The binder covered a largely helical face of a DUF4375 domain-containing protein from Stenotrophomonas, a surface that mixes aromatic rings with amides and charged side chains.

Target sequence: MQDQRYFAINALINDVYRGGLDAYFQNSAGGYIAEALAGLGEMQQLDVRDIVLAAQQLLFGNEAMEDHHAQRRLQIYRADGYLDDEVETALDALDGRFYALVDDGQLEELLKAYAERHRLYAAF

Starting binder, an 87-residue minibinder: MKLEKELLDFLYDLKEAVENGEDVSDMKEELMERVKEIAKIAILGAILYPTAPSVLEVDDPEDILWDVNHAIDNTEDYIEEKEEEEQ

This is the structural model for those sequences.
């Protein structure tokens, strides 16, 4: 459980930095959103958690998220491979907020302490 | 970075096998084991932890390649960043 939360949050941060919040949801890491949200809550990172939830609502609306990334991509993107313009604009704002919260380094420090406490891997 | 570089080589072999239409069942299991071992020593293993189970669960070659290309990109970026830190 706690190792899955740790892995899920690291994959979340990595995928969002590489390609934004839609990249997270369209790749395998998005299937671990429950673990990521639980871990963010455990670590009191509620603003980050709320951004991820807002992105989920933005991209999927009232649809349940599909388990497989191929099906999630069909839910997210139009047939031409693009987001709706309004969705893209709102998502870019969420990305910016995500980057600002994670760049202060507090979450990374908490993750390092978590890994050391649970002996998940050597400290950075 | 022996394990990480070996993973990258393995990922390219897996990609080629998928593109050639080969049976990759054994390679999928090996991917899982390699990622688990890396996760004991490096954040790359945490980053890739969702990908290895995904590859096991998908059957369509295009979906497998999506995961494999994602893993290659992450592994290449990780290795490059770590080599820059060692400069």
């Amino acid at each position: 459980m706690q190792d899955q939360r740790y892995f899920a949050i690291n994959a979340l941060i990595n995928d969002v930095y590489r390609g934004g919040l839609d990249a997270y949801f369209q790749n395998s890491a998005g299937g671990y959103i429950a673990e990521a949200l639980a871990g963010l809550g455990e670590m009191q990172q509620l603003d980050v958690r709320d951004i991820v939830l807002a992105a989920q609502q933005l991209l999927f609306g009232n649809e349940a998220m599909e388990d497989h990334h191929a099906q999630r991509r069909l839910q997210i993107y139009r047939a031409d491979g693009y987001l709706d313009d309004e969705v893209e604009t709102a998502l870019d704002a969420l990305d910016g907020r995500f980057y600002a919260l994670v760049d202060d380094g507090q979450l990374e420090e908490l993750l390092k302490a978590y890994a050391e406490r649970h002996r998940l891997y050597a400290a950075f | 970075m022996k394990l990480e570089k070996e993973l990258l080589d393995f990922l390219y072999d897996l990609k080629e096998a998928v593109e050639n239409g080969e049976d990759v069942s054994d390679m999928k299991e090996e991917l899982m084991e390699r990622v688990k071992e890396i996760a004991k020593i490096a954040i790359l293993g945490a980053i890739l932890y969702p990908t290895a189970p995904s590859v096991l669960e998908v059957d369509d070659p295009e979906d497998i390649l999506w995961d494999v290309n994602h893993a290659i990109d992450n592994t290449e970026d990780y290795i490059e960043e770590k080599e820059e830190e060692e400069q």

Binder helix 3 lay across target Phe7, Asn10, Asn14 and Tyr32, while helix 4 met target Asp15, Arg18, Asn27, His69 and Arg73. Every structure and binding verdict here came from computation, not experiment. Each mutant was made from, and compared with, the best design so far, the incumbent.

## Mutant 1

Val58→Leu gave a better predicted binder. In a binder loop, valine had only grazed target His68 and His69, whereas leucine packed against both, probably helped by its longer reach. Binder Tyr49 also gained packing on target Tyr32, and binder Asn74 on target Arg18. This mutant became the incumbent.

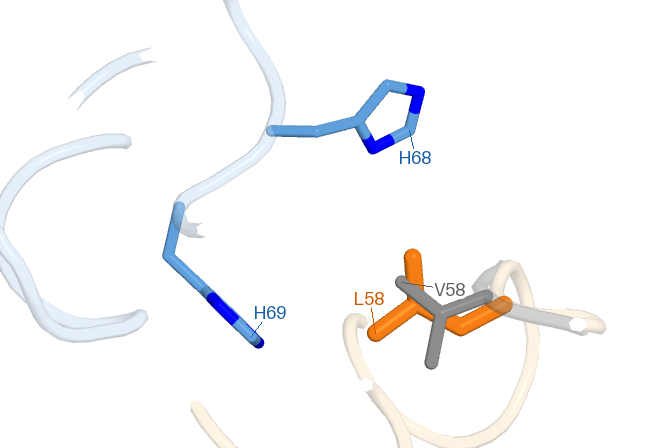
Val58→Leu beside target His68 and His69, with the old side chain gray, the new one orange and target residues blue. Each close-up shows one of several predicted models, with close polar atoms joined by dashes; the discussion ignores those that don't recur across predictions.

## Mutant 2

Leu56→Glu was predicted to be very damaging, and no reliable bound arrangement emerged. This helix 3 leucine had no consistent target contact, so the cause may have been indirect, such as a charge disrupting the binder's own packing.

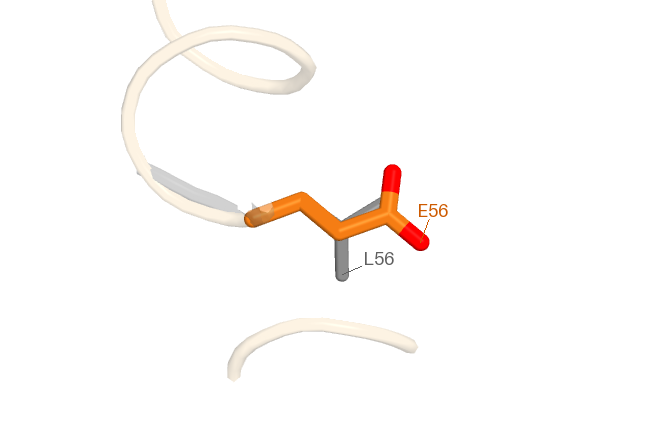
Leu56→Glu overlaid on the earlier design's pose, with no target residue near enough to draw.

## Mutant 3

With Ile43→Val, predicted binding was essentially unchanged. Both branched side chains rested on target Asn10 from helix 3, suggesting that isoleucine's extra carbon added little. The incumbent stayed.

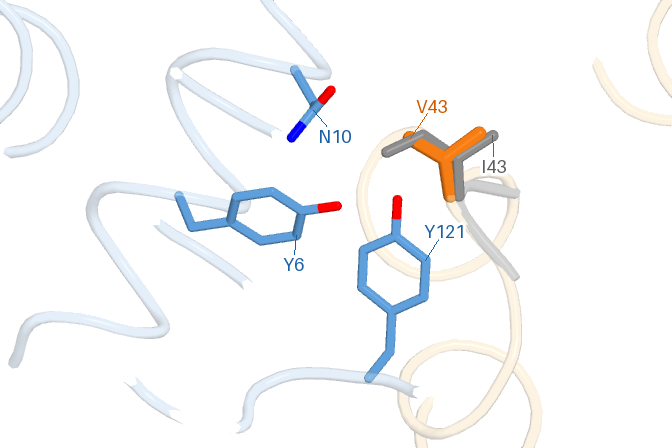
Ile43→Val with target Tyr6, Asn10 and Tyr121.

## Mutant 4

Asp63→Glu scored below the incumbent. The helix 4 aspartate had skimmed target His69, Ala70 and Arg73. Glutamate packed on Ala70, but binder Leu58 lost target His69 and binder Asn74 lost its packing on target Arg18. The charge was the same, so the extra length may have unsettled neighboring contacts.

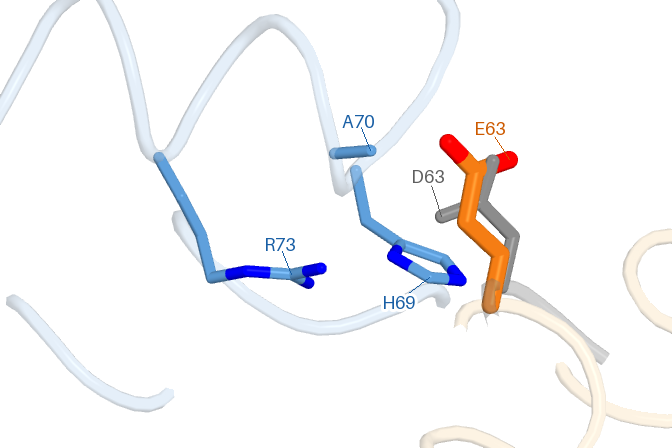
Asp63→Glu with target His69, Ala70 and Arg73.

## Mutant 5

Ala46→Tyr with Asp77→Gln sharply reduced predicted binding, and the binder could not be placed with confidence. Ala46 in helix 3 had sat against target Phe7, and Asp77 in helix 4 had formed a salt bridge with target Arg18. Crowding by the ring, loss of the charge, or both could have been responsible.

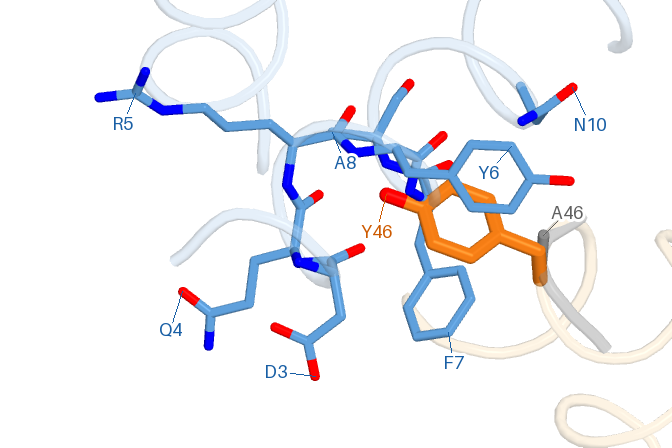
Ala46→Tyr overlaid on the earlier pose, near target residues including Tyr6, Phe7 and Asn10.

## Mutant 6

Ala39→Pro made a far poorer predicted binder, with no dependable docking position. The alanine had packed on target Phe7 from helix 2. Proline lacks the backbone hydrogen that a helix uses for bonding and may have distorted this segment.

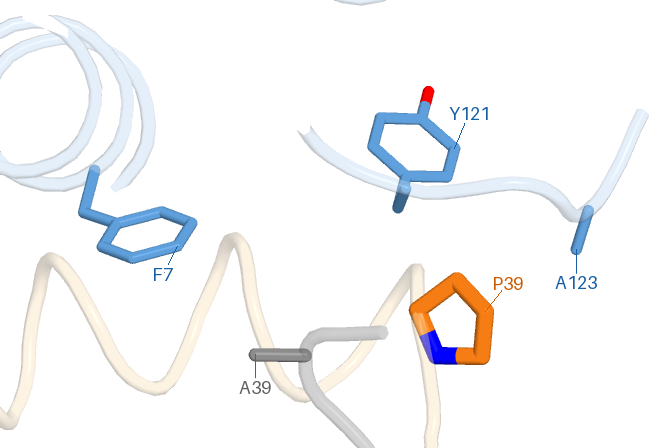
Ala39→Pro overlaid on the earlier pose, with target Phe7, Tyr121 and Ala123.

## Mutant 7

Together, Ile43→Val and Tyr49→Gln were predicted to diminish binding severely, leaving the complex uncertain. Tyr49 in helix 3 had hydrogen-bonded to target Gln4 and packed on Gln4, Phe7 and Tyr32. Since Val43 alone had been tolerated, the likely cause was exchanging a broad ring for a flexible amide beside the target's aromatics.

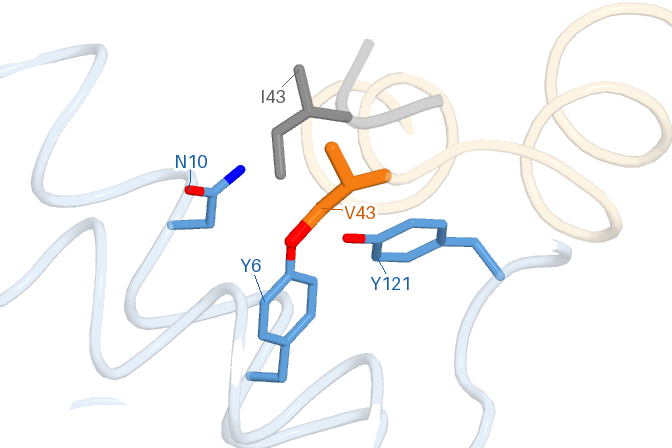
Ile43→Val with target Tyr6, Asn10 and Tyr121.

## Mutant 8

Predicted binding fell with Ile43→Val and Pro50→Phe. Val43 kept target Asn10 and added Phe124. Pro50 in helix 3 had nestled among target Ala11, Ser28, Ala29 and Tyr32, but phenylalanine lay against Phe7, Ala8 and Tyr32. Binder Tyr49 lost target Tyr32, and binder Leu58 lost target His68. Given valine's earlier neutrality, the phenyl ring was probably too large for proline's niche.

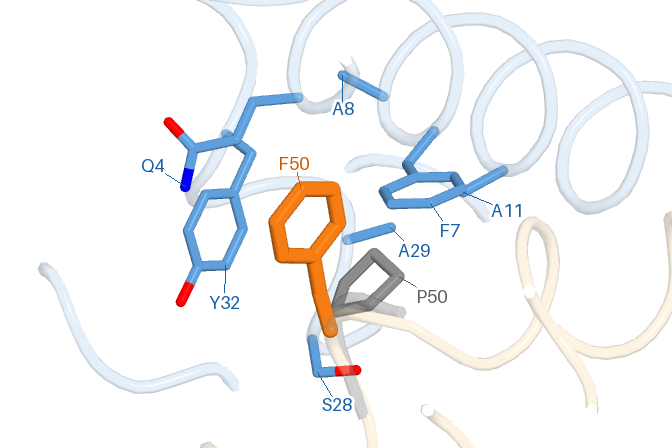
Pro50→Phe among target residues including Phe7, Ala11, Ser28 and Tyr32.

## Mutant 9

Ala42→Ser with Thr75→Ser was predicted to be tolerated, without displacing the incumbent. The loop alanine's faint contact with target Tyr121 disappeared, and position 75 in helix 4 had no lasting target contact either way. Binder Asn74 stopped packing on target Arg18, at little apparent cost.

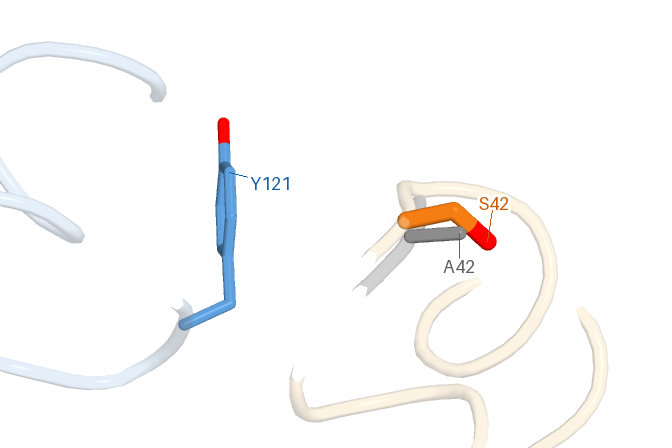
Ala42→Ser with target Tyr121.

## Mutant 10

Lys40→Glu with Asp73→Lys scored far below the incumbent and yielded no trustworthy complex. Lys40 in helix 2 had brushed target Leu120, Tyr121 and Ala122, while Asp73 in helix 4 had formed a salt bridge with target Arg18. Repulsion between lysine and that arginine was plausible, but the two charge reversals were not separated.

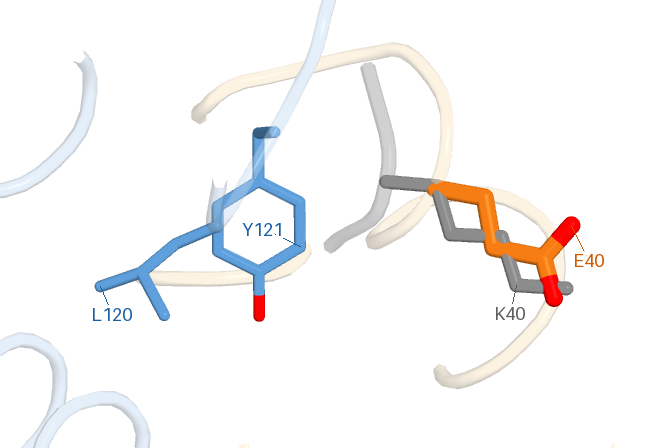
Lys40→Glu with target Leu120 and Tyr121.

## Mutant 11

Pro53→Lys was predicted to boost binding. Either residue only skimmed target Tyr32 from helix 3, so direct contact did not explain the gain. Elsewhere, binder Ala39 moved from target Phe7 to Phe124, which binder Lys40 also engaged. Binder Pro50 traded packing on target Ser28 for Phe7, and binder Tyr49 lost target Tyr32. Removing proline may have let the helix settle differently. Lys53 was carried forward.

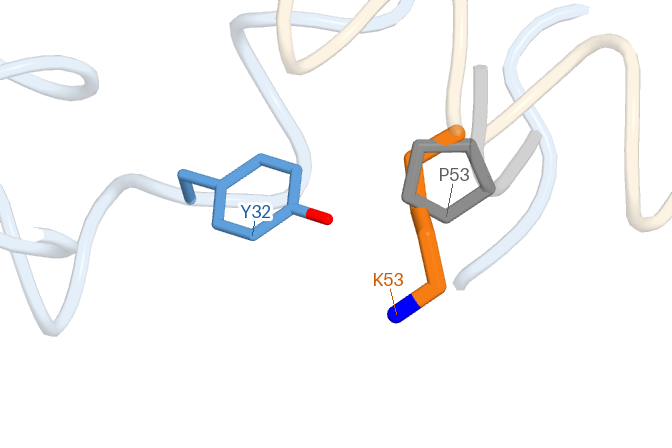
Pro53→Lys with target Tyr32.

## Mutant 12

Lys40→Tyr with Asp63→His was a much poorer predicted binder. Position 40 exchanged packing on target Phe124 for a backbone-to-backbone hydrogen bond with Ala122, and binder Ala39 returned from target Phe124 to Phe7. Like glutamate before it, His63 packed on target Ala70 while binder Leu58 lost target His69. Either mutation could have contributed.

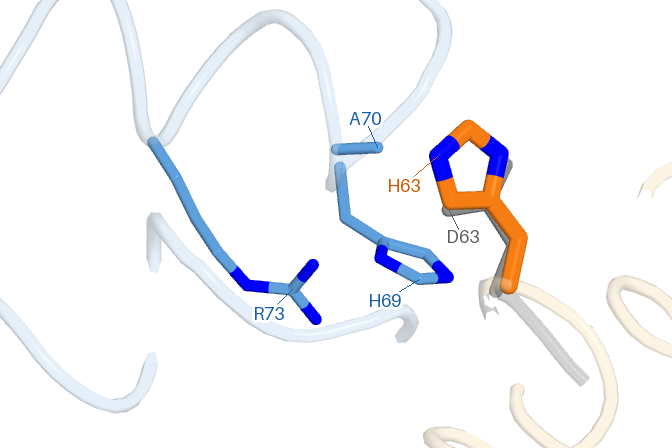
Asp63→His with target His69, Ala70 and Arg73.

## Mutant 13

Lys40→Tyr with Asp67→Leu was predicted to be strongly damaging. Tyr40 packed on target Tyr121 instead of Phe124. In helix 4, Leu67 still touched target His69 but could not make aspartate's hydrogen bond to it. Binder Ala39 again lost target Phe124, and binder Leu58 lost target His69. The repeated pattern cast suspicion on Tyr40, though it was never tested alone.

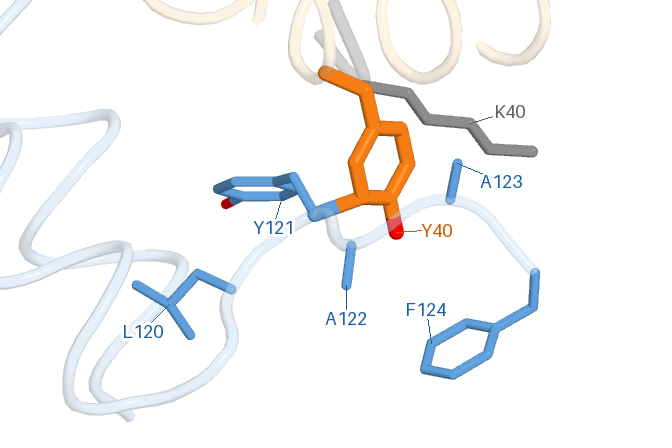
Lys40→Tyr with target Leu120 through Phe124.

## Mutant 14

Ile47→Pro greatly reduced predicted binding. Proline retained isoleucine's contacts with target Asn10 and Asn14, yet binder Ile43 lost target Asn10 and binder Pro50 lost target Phe7. Binder Asn74 regained packing on target Arg18. A smaller nonpolar surface and strain in helix 3 may both have mattered.

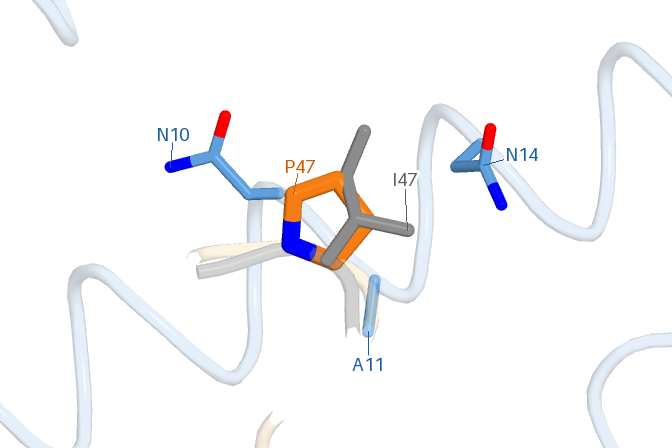
Ile47→Pro with target Asn10, Ala11 and Asn14.

## Mutant 15

Lys36→Arg with Ala46→Gln scored about level with the incumbent and was not kept. Position 36 in helix 2 stayed positive and in glancing contact with target Phe124. Gln46 kept alanine's packing on target Tyr6 and Phe7 and swapped Asn10 for Phe124, so this site apparently had room for a longer, flexible side chain.

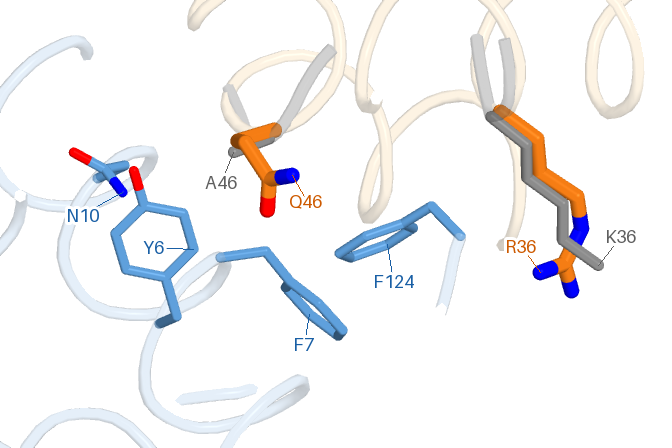
Ala46→Gln and Lys36→Arg with target Tyr6, Phe7, Asn10 and Phe124.

## Mutant 16

Trp66→Tyr with Asp77→Lys was predicted to diminish binding. In helix 4, tyrosine preserved tryptophan's packing on target His69 and Arg73 and its hydrogen bond to Asn27, and added one to Gln26. Lys77 touched target Arg18 but could not form aspartate's salt bridge. That loss seemed the likelier cause, although the smaller ring could not be excluded.

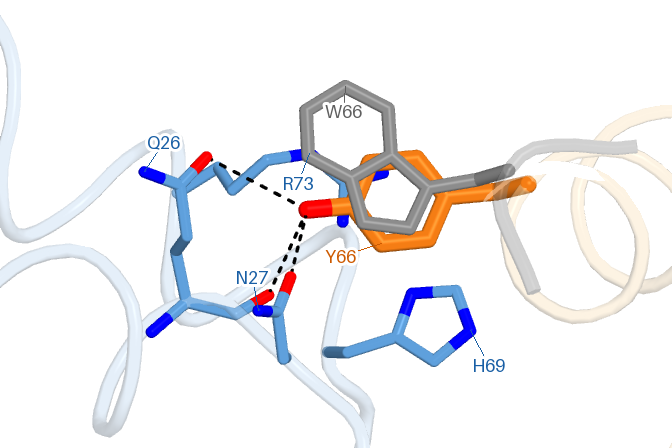
Trp66→Tyr with target Gln26, Asn27, His69 and Arg73.

## Mutant 17

Ile47→Thr produced a poorer predicted binder. Threonine touched the same target residues, Asn10 and Asn14, so the list of contacts did not explain the drop. Together with the proline result, it suggested that isoleucine's nonpolar bulk was useful even against polar partners.

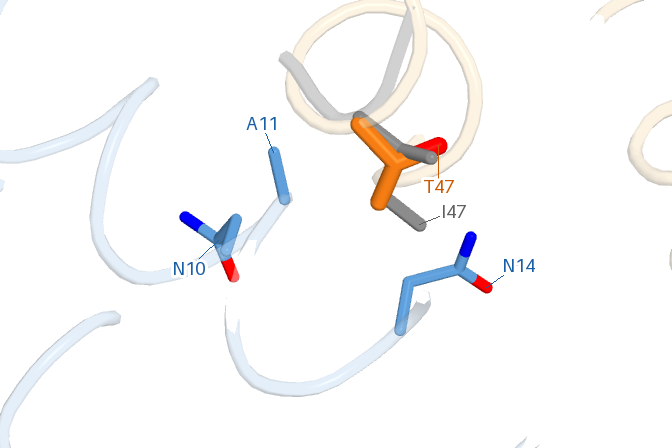
Ile47→Thr with target Asn10, Ala11 and Asn14.

## Mutant 18

Ile38→Val with Ile43→Val was predicted to be advantageous. Position 38 in helix 2 had no regular target contact before or after, and Val43 kept target Asn10. Binder Tyr49 recovered target Tyr32, while binder Pro50 left target Phe7. Val43 had been neutral on an earlier incumbent, hinting at internal repacking around Val38, but that mutation was not isolated. Both valines entered the incumbent.

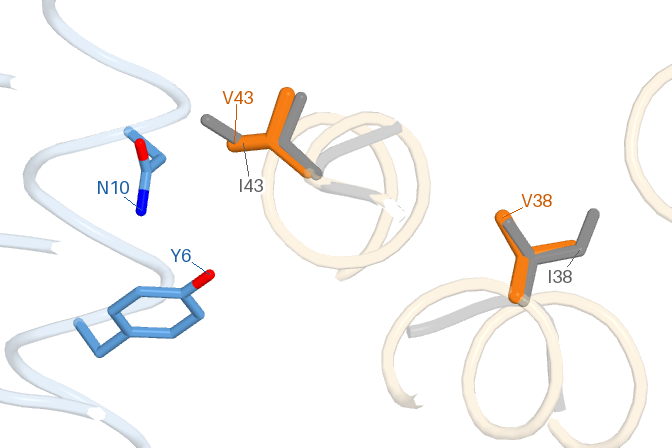
Ile43→Val and Ile38→Val with target Tyr6 and Asn10.

## Mutant 19

Lys40→Met scored below the incumbent. Methionine kept lysine's packing on target Phe124 and added Tyr121, but binder Tyr49 lost target Tyr32. The positive charge may have mattered, since every replacement tried here removed it, although no salt bridge was seen.

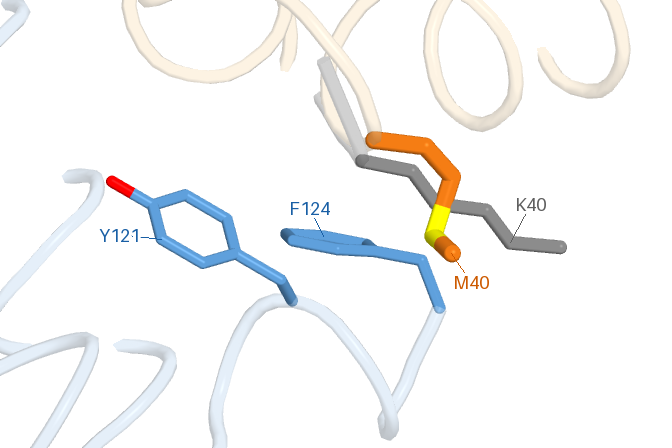
Lys40→Met with target Tyr121 and Phe124.

## The final design and what the target wants

Mutant 18 was the best overall, carrying Ile38→Val, Ile43→Val, Pro53→Lys and Val58→Leu. It was a far better predicted binder than the start, with a confidently modelled interface.

Final binder: MKLEKELLDFLYDLKEAVENGEDVSDMKEELMERVKEVAKIAVLGAILYPTAKSVLELDDPEDILWDVNHAIDNTEDYIEEKEEEEQ

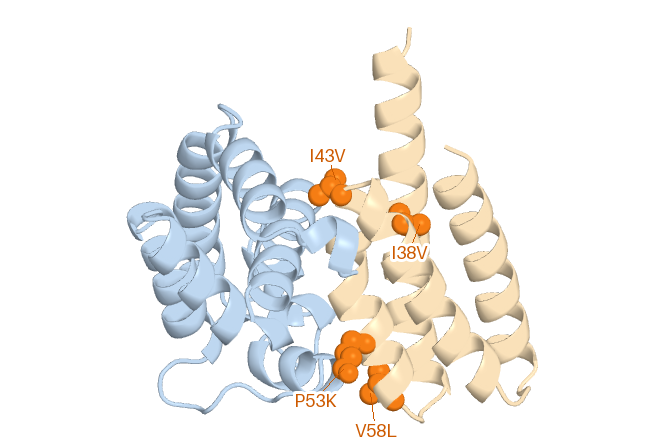
The final complex, with the target pale blue, the binder pale orange and side chains that differ from the start as orange spheres.

Along binder helix 3, the predictions favored close, mostly nonpolar packing: valine or isoleucine at 43 and isoleucine at 47 over target Asn10, aromatic Tyr49 against target Phe7 and Tyr32, and compact Pro50 by target Ala11 and Ala29. Position 46 accepted alanine or glutamine. Binder Ala39 and Lys40 covered target Phe124, and Leu58 reached target His69.

Along helix 4, they favored keeping polar partners: binder Asp77 for target Arg18, and binder Asp67 for target His69, with Trp66 packed alongside. This evidence came from paired mutations. Binder Thr51, His70 and Asn74 hydrogen-bonded to target Ser28, Asp15 and Asn14 with Arg18, respectively, but were never varied.

The predictions argued against proline at binder positions 39 and 47, threonine at 47, glutamate at 56, larger residues at 50 and 63, and replacing Lys40 or Tyr49. More tentatively, they disfavored positive charges facing target Arg18.